# Side-chain changes in a minibinder against a DUF7336 domain-containing protein

The target was a DUF7336 domain-containing protein from a viral metagenome.

Target sequence: MAMVYLLVTGEYSDYSVKGVCSTKERAEALVKEYCELRVEEMELNGIPCPPKGYHCFCVGMRLSSGVVDYHERCDRGETPEFDVGPNRIVWTGFARDTRHAIKITNEKRIQELARRDLQGADKLEHF

Starting binder sequence: VTLPDLLAVVDGPWSLDELIALYRLAREFYDNMPEPGGSVTPAEALAAYKVVKKLRHRARRAQRAEARAQ

Folding the sequences together gives this model.
């Protein structure tokens, strides 16, 4: 995948992007010249565009029951993901509308329950 | 412990181990919170998950930074 190299300063509330380089070598040369800069990598075009008529949604759901904790339209450039915990799932992805997003999430819930019956519960994510 | 309490301390510099610990606390709260309509509203549930994602992002970033340093 193609990468770009952000030149950034600060932390948390003071975080600021000062520029972008297409090559790591150029970014590293600029950091030598401007010592408060540092380099962060980012995938070029890493935020996928929804298909026509689709939007990004986020749905939180209880794994065992299918009770919806919340749903929202994702407006912050969220990447599609199926995040599975012991008792809850969160599906982020493309759907036509809220009802369609909830249906997809429930389909994923059912698939996950079936997988657990065959293979056991997931291991915790390692960092 | 509530997620707003955890957010009050998030702005400081945190080690990778501290970020992972905060992530696990937030994740445990989110996974075990009561159903909406009781003591947790849908808006609060959504906010809780956003905290989980923020902490995960920060922990992953810190992990990548340590890997580069090694």
């Amino acid at each position: 995948m193609a990468m770009v190299y952000l030149l950034v300063t600060g932390e948390y509330s003071d975080y600021s992007v000062k520029g972008v380089c297409s090559t790591k070598e150029r970014a590293e040369a600029l950091v030598k010249e401007y010592c408060e800069l540092r380099v962060e990598e980012m995938e070029l075009n890493g935020i996928p565009c929804p298909p026509k008529g689709y939007h990004c949604f986020c749905v939180g759901m209880r794994l065992s029951s299918g009770v919806v904790d919340y749903h929202e339209r994702c407006d912050r450039g969220e990447t599609p993901e199926f995040d599975v915990g012991p008792n809850r799932i969160v599906w982020t992805g493309f759907a036509r509308d809220t009802r369609h997003a909830i249906k997809i999430t429930n389909e994923k819930r059912i698939q996950e329950l079936a997988r657990r019956d065959l293979q056991g519960a997931d291991k915790l994510e390692h960092f | 412990v509530t997620l707003p309490d955890l957010l009050a301390v998030v702005d400081g510099p945190w080690s990778l181990d501290e970020l992972i610990a905060l992530y696990r606390l937030a994740r445990e709260f989110y996974d075990n919170m009561p159903e909406p309509g009781g003591s947790v509203t849908p808006a609060e549930a959504l906010a809780a998950y956003k905290v989980v994602k923020k902490l995960r992002h920060r922990a992953r970033r810190a992990q990548r930074a340590e890997a580069r340093a090694q």

All structures and binding effects described here were computed, and none was measured.

## 1. D11M, E35K and Y49S

The predicted interaction between the target and the D11M/E35K/Y49S candidate suffered greatly. No reliable binding pose emerged. In the starting binder, D11 had only grazed the target, but E35 had formed a salt bridge with target R62, and Y49 had packed against target Y70, D83 and V90 while hydrogen-bonding to D83. Lysine could repel R62 and serine is too small to replace the ring, so either might have been responsible.

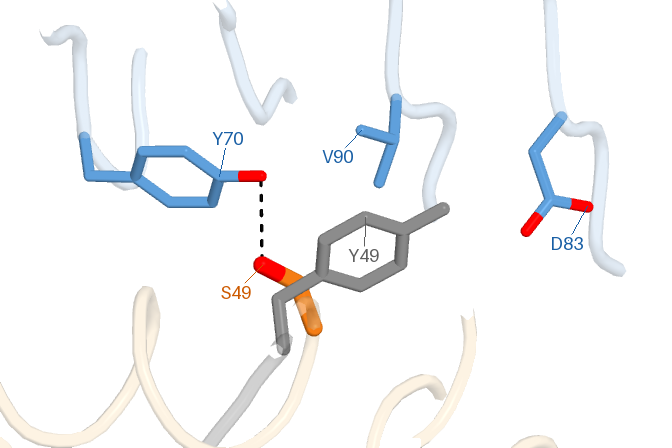
Binder change Y49S near target Y70, D83 and V90, with the old side chain in gray, the new one in orange and target residues in blue. Throughout, dashed lines are the polar contacts of just the one model drawn; the discussion ignores those that don't recur across predictions.

## 2. K50I and R56E

The K50I and R56E changes seemed to hurt predicted binding. Binder K50 had paired with target E72, whereas isoleucine packed against target R76. Binder R56 had bridged to target E81 and D83, whereas glutamate found no lasting partner. Although binder K53 picked up E81, removing positive charge from beside this acidic surface was probably costly.

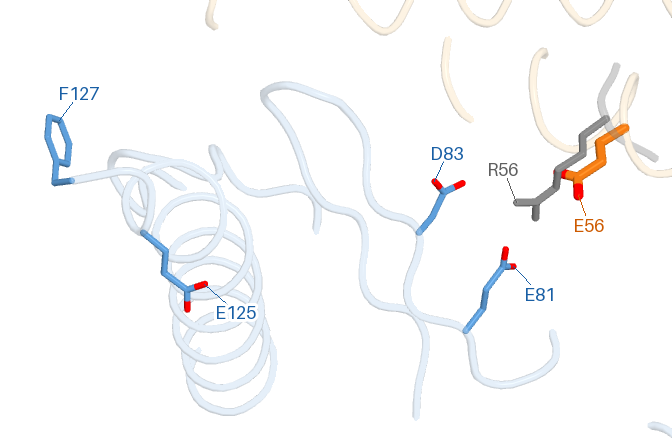
Binder change R56E with target E81, D83, E125 and F127.

## 3. E35A and L46R

In the model, the E35A/L46R candidate seemed to bind more strongly than the starting design, and it became the current lead. Binder A35 gave up the salt bridge to target R62, while neighbouring P36 gained packing against target V67. R46, in the binder's third helix, lay against target Y70 and E72 as leucine had. Its positive charge may have suited E72 better, but the contacts did not clearly explain the gain.

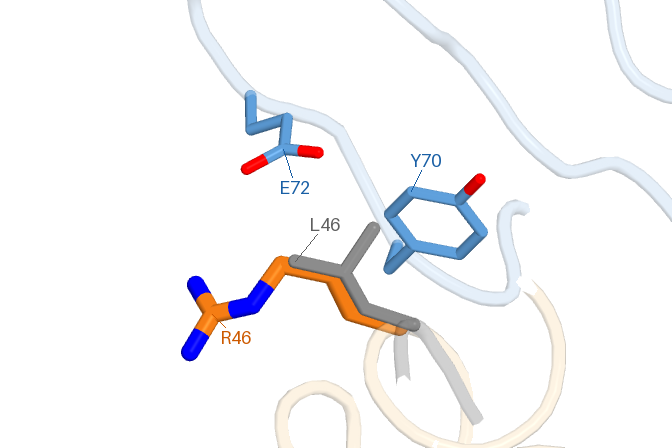
Binder change L46R beside target Y70 and E72.

## 4. Y30R, A45M and R56E

All told, the Y30R/A45M/R56E candidate was predicted to bind far more weakly than the current lead. It had no dependable pose. Binder Y30 had rested on target Y70, R88 and V90, A45 on target D69 and Y70, and R56 had paired with target E81 and D83. The new charges at 30 and 56 each faced like charges, a plausible cause, although the bulk of methionine could also have contributed.

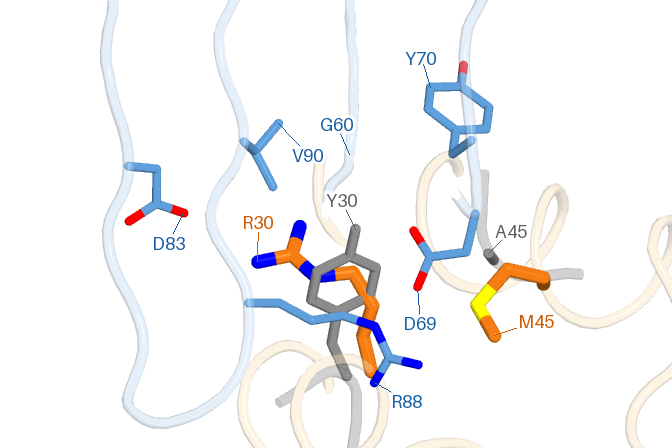
Binder changes Y30R and A45M with target G60, D69, Y70, D83, R88 and V90.

## 5. Y49E and Q63M

With Y49E and Q63M, the modelled interaction suffered severely. The binder could not be placed with confidence. Y49E exchanged a ring that had packed on target Y70 and V90 for an acid likely to repel target D83. Q63M removed the amide that had hydrogen-bonded to the backbone of target F127.

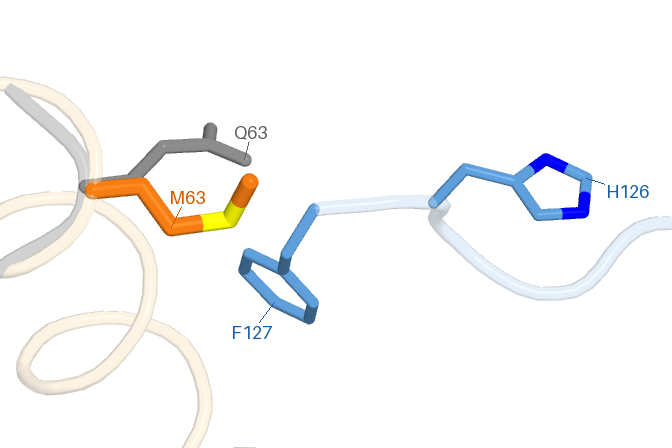
Binder change Q63M near target H126 and F127, with the variant superimposed on the earlier design's pose.

## 6. R24N and R46I

The R24N and R46I changes appeared to weaken computed binding. Binder R24 had only brushed target E125 and H126, and asparagine made no persistent contact. I46 still packed against target Y70 and E72, but binder M33, P36 and P42 lost packing. Both changes removed positive charge near target acids, which may have mattered.

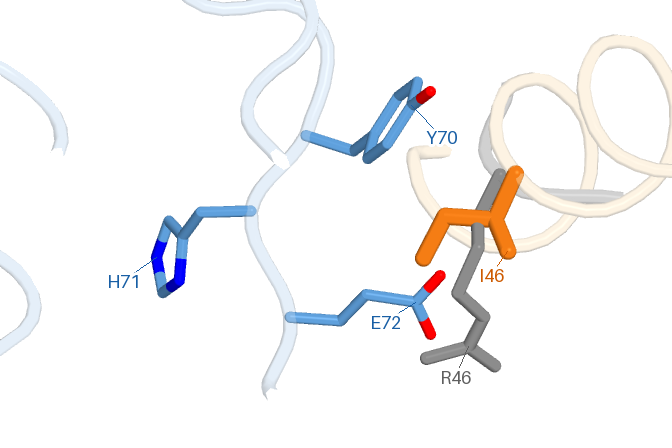
Binder change R46I beside target Y70, H71 and E72.

## 7. P34V, R46L and Q63N

It seemed from the prediction that the P34V/R46L/Q63N candidate bound much less strongly than the current lead. No credible pose was found. The backbone of binder P34 had hydrogen-bonded to target R88, R46 had lain on target Y70 and E72, and Q63 had held target F127. Leucine at 46 had been compatible with the starting pose, so a loop loosened by losing proline, or the shorter reach of asparagine, may have added to the damage.

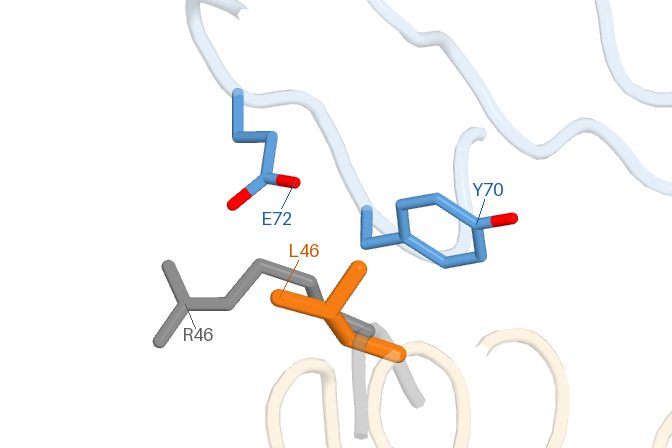
Binder change R46L next to target Y70 and E72.

## 8. R27D and P36E

Overall, the R27D/P36E candidate was expected to bind far more weakly. R27, in the binder's second helix, had formed a salt bridge with target D83, while aspartate made no stable contact. Binder E36 retained proline's packing on target V67 but not on D69. Each change put an acid near a target acid, and repulsion may explain why more distant links, including binder R60 to target E125, also disappeared.

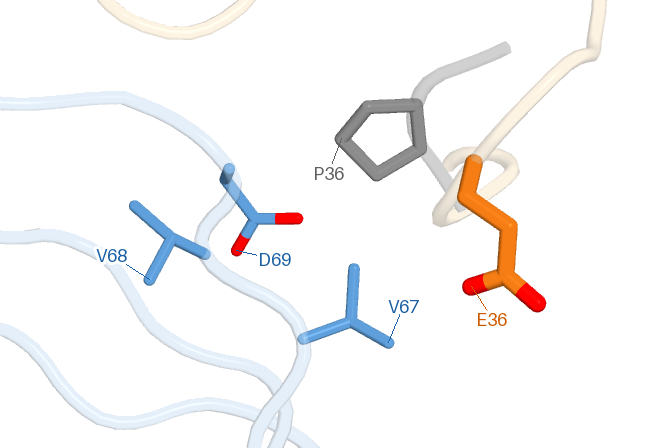
Binder change P36E with target V67, V68 and D69.

## 9. A21E and A59F

The predicted interaction benefited from A21E and A59F, and this candidate became the current lead. Binder position 21 had no lasting target contact before or after. F59 lost alanine's packing against target F127, as did binder I20 and Y23, while R27 gained a hydrogen bond to the backbone of target V84. These contacts did not account well for the improvement.

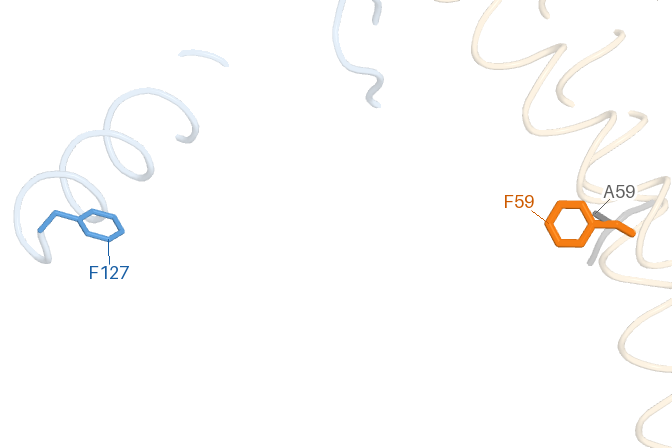
Binder change A59F near target F127.

## 10. D17E, D31E and Y49E

Together, D17E, D31E and Y49E seemed to hurt modelled binding badly. Binder position 17 remained out of contact. E31 kept hydrogen bonds to the backbone of target N87 and R88 but lost aspartate's bond to the N87 side chain. Binder E49 still reached target Y70 and V90 but no longer engaged D83. An acid in place of this ring was again a likely liability.

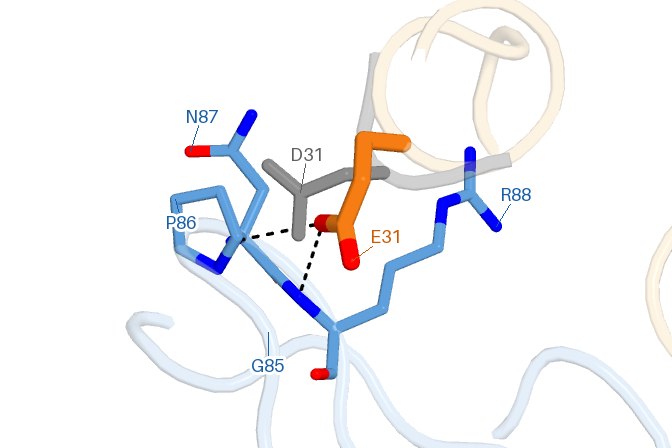
Binder change D31E against target G85, P86, N87 and R88.

## 11. P13V, W14F and Y30E

The P13V/W14F/Y30E candidate appeared, by computation, to bind far less strongly than the current lead. Its position on the target was unresolved. Binder loop residues P13 and W14 had contacted target Y12, and Y30 had packed on target R88 and V90. Both charges had now accompanied a large loss at position 30, suggesting that the ring mattered, though neither was tested alone.

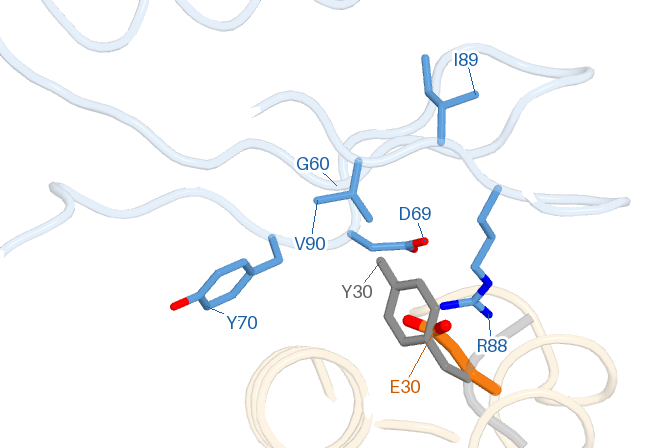
Binder change Y30E with target G60, D69, Y70, R88, I89 and V90.

## 12. A45L, F59A and A65R

On balance, the A45L/F59A/A65R candidate was predicted to bind more strongly, and it became the current lead. Binder L45 packed on target D69, giving up alanine's contact with Y70. With alanine restored at 59, binder I20, Y23 and A59 again packed against target F127. Binder position 65, previously unengaged, now formed a salt bridge with target E11 despite the nearby positive charge of target R38. The restored packing and new ion pair could both have helped.

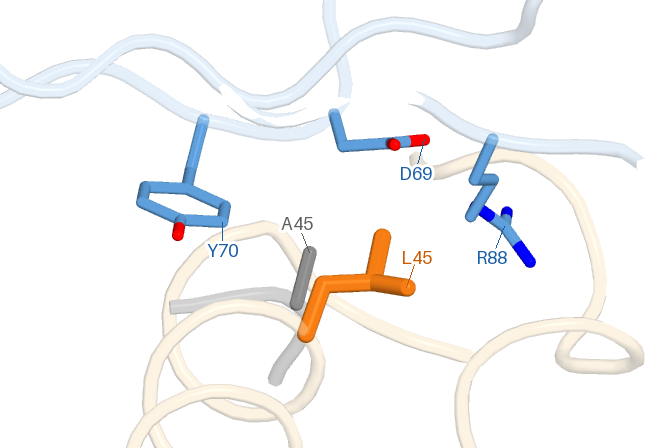
Binder change A45L with target D69, Y70 and R88.

## 13. D11I, K50E and R60Y

The computed interaction suffered in the D11I/K50E/R60Y candidate. Binder position 11 still only skimmed target Y12, and Y60 lost arginine's packing against target F127. Binder E50 traded lysine's salt bridge to target E72 for one to R76, but sat close to the acidic E72 and E78. As with K50I, reaching target R76 apparently did not make up for what was lost.

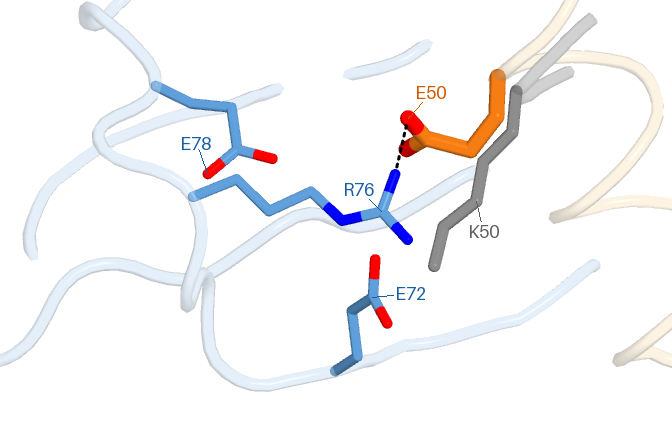
Binder change K50E among target E72, R76 and E78.

## 14. L45P and R46E

The L45P and R46E changes seemed to harm predicted binding. Binder P45 made only glancing contact where leucine had packed on target D69, and proline may also have strained the helix. In the current lead, binder R46 had formed a salt bridge with target E72. Glutamate kept the packing on target Y70 but set a like charge against E72.

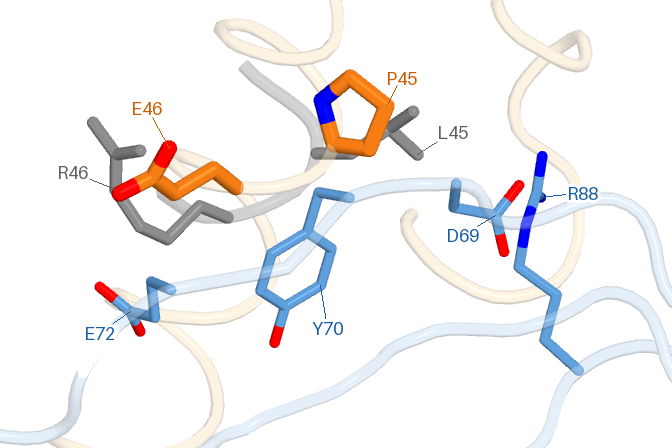
Binder changes R46E and L45P with target D69, Y70, E72 and R88.

## 15. D31E, A59V and Q63M

The model suggested that the D31E/A59V/Q63M candidate bound about as strongly as the current lead, which was retained. Binder E31 again kept hydrogen bonds to the target's N87 and R88 backbone. V59 packed on target F127 as alanine had, and M63 packed there too, where glutamine had by now only grazed it. The tolerance of D31E and Q63M here pointed to Y49E as the likelier cause of the losses in candidates 5 and 10.

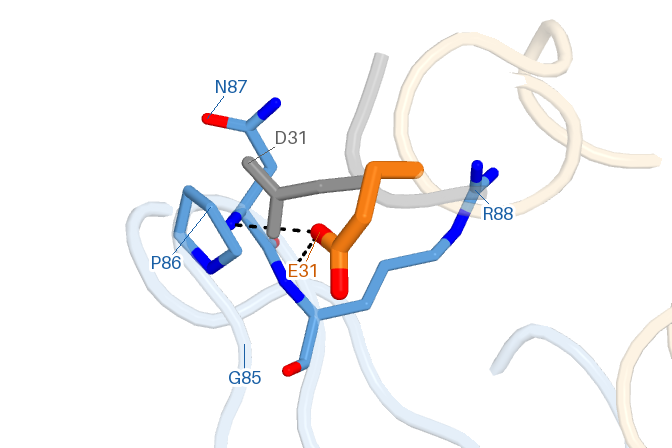
Binder change D31E beside target G85, P86, N87 and R88.

## 16. R27S and D31T

Taken as a whole, the R27S/D31T candidate was predicted to bind much more weakly. Binder S27 lost arginine's links to target D83 and V84. T31 still touched target P86 and bonded to N87 through its own backbone, but lost aspartate's hydrogen bonds to the backbone of target N87 and R88. Serine was probably too short, and threonine lacked the carboxylate that suits backbone amides.

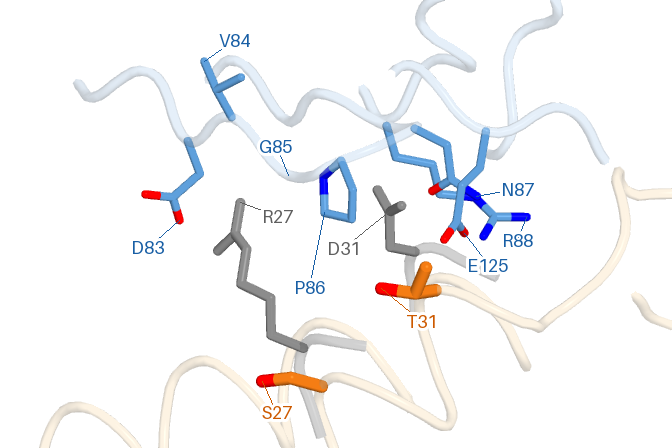
Binder changes D31T and R27S with target D83, V84, G85, P86, N87, R88 and E125.

## 17. M33Q and Y49F

The modelled interaction suffered greatly with M33Q and Y49F. Binder Q33 kept its backbone hydrogen bond to target R88 and added one to R62. F49 still packed on target Y70 and V90 and now reached C58, V59 and G60, but it had no hydroxyl to offer D83. Broader packing thus seemed a poor substitute for that bond, although M33Q could have shared the blame.

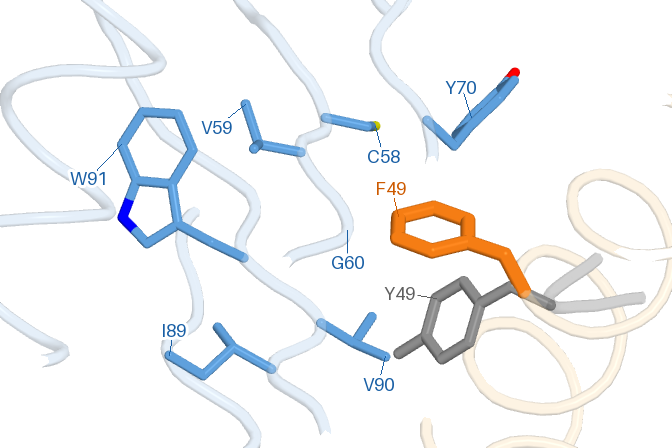
Binder change Y49F among target C58, V59, G60, Y70, I89, V90 and W91.

## 18. A59W and R61P

The A59W and R61P changes seemed to hurt computed binding. Like phenylalanine before it, binder W59 failed to hold target F127, and I20, Y23 and R60 lost it too. Binder P61 gave up arginine's salt bridge to target E40 and its packing on Y15. Since a large ring at 59 had appeared in an improved candidate, proline, which also disrupts helices, was the likelier cause.

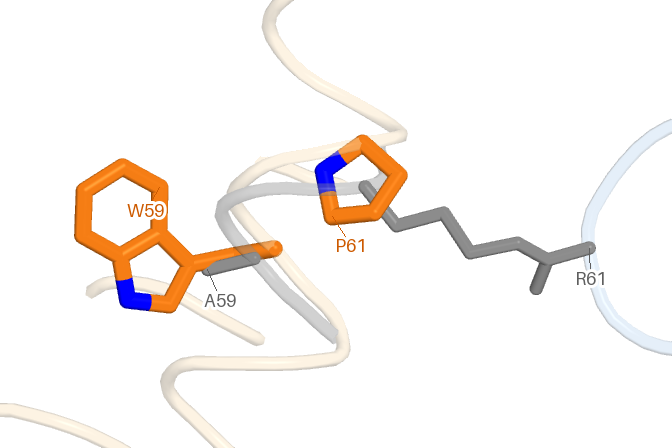
Binder changes R61P and A59W, with the old binder superimposed on the new pose and no target residue near enough to be drawn.

## 19. Y23Q and R58L

It seemed that the Y23Q/R58L candidate bound less strongly than the current lead in the model. Binder Q23 lost tyrosine's packing against target F127, and I20 and A59 also let go of it. Binder L58 still packed on target Y12 but could not reproduce arginine's hydrogen bond. Either loss could have contributed.

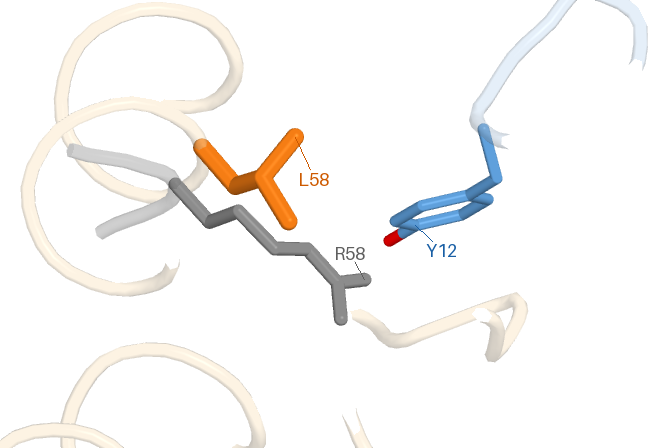
Binder change R58L next to target Y12.

## The resulting design

Candidate 12 was the best overall, carrying A21E, E35A, A45L, L46R and A65R relative to the start. It had a confidently modelled interface and was predicted to bind far better than the starting design.

Final binder sequence: VTLPDLLAVVDGPWSLDELIELYRLAREFYDNMPAPGGSVTPAELRAAYKVVKKLRHRARRAQRREARAQ

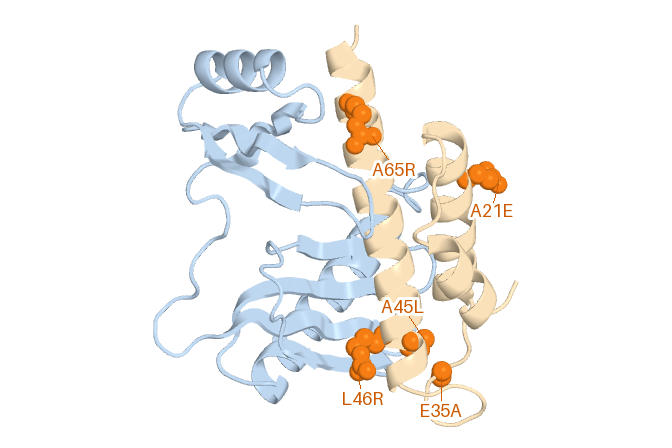
The whole final complex, with the target in pale blue, the binder in pale orange and side chains that differ from the start as orange spheres.

## What the target asks of a binder

Because changes were always made in combination, preferences at single positions remained inferences. At the centre, the predictions favored tyrosines at binder positions 30 and 49, the former packing on target R88 and V90, and the latter on target Y70 and V90 with its hydroxyl bonded to D83. They also favored an acid at binder position 31, either aspartate or glutamate, to engage the backbone of target N87 and R88, and retention of the binder's M33, P34 and P36 in the adjoining loop.

Around this centre, the predictions favored long, positively charged side chains facing the target's acids: binder R27 and R56 at D83 and E81, R46 and K50 at E72, R61 at E40, and R65 at E11. Binder R58 suited target Y12. Binder I20, Y23, R60 and a small residue at 59 accommodated target F127, although one improved candidate lost much of that packing.

The predictions disfavored acids at binder positions 27, 36, 46, 49, 50 and 56, proline at 45 or 61 in the third helix, and every replacement tried for Y30 or Y49.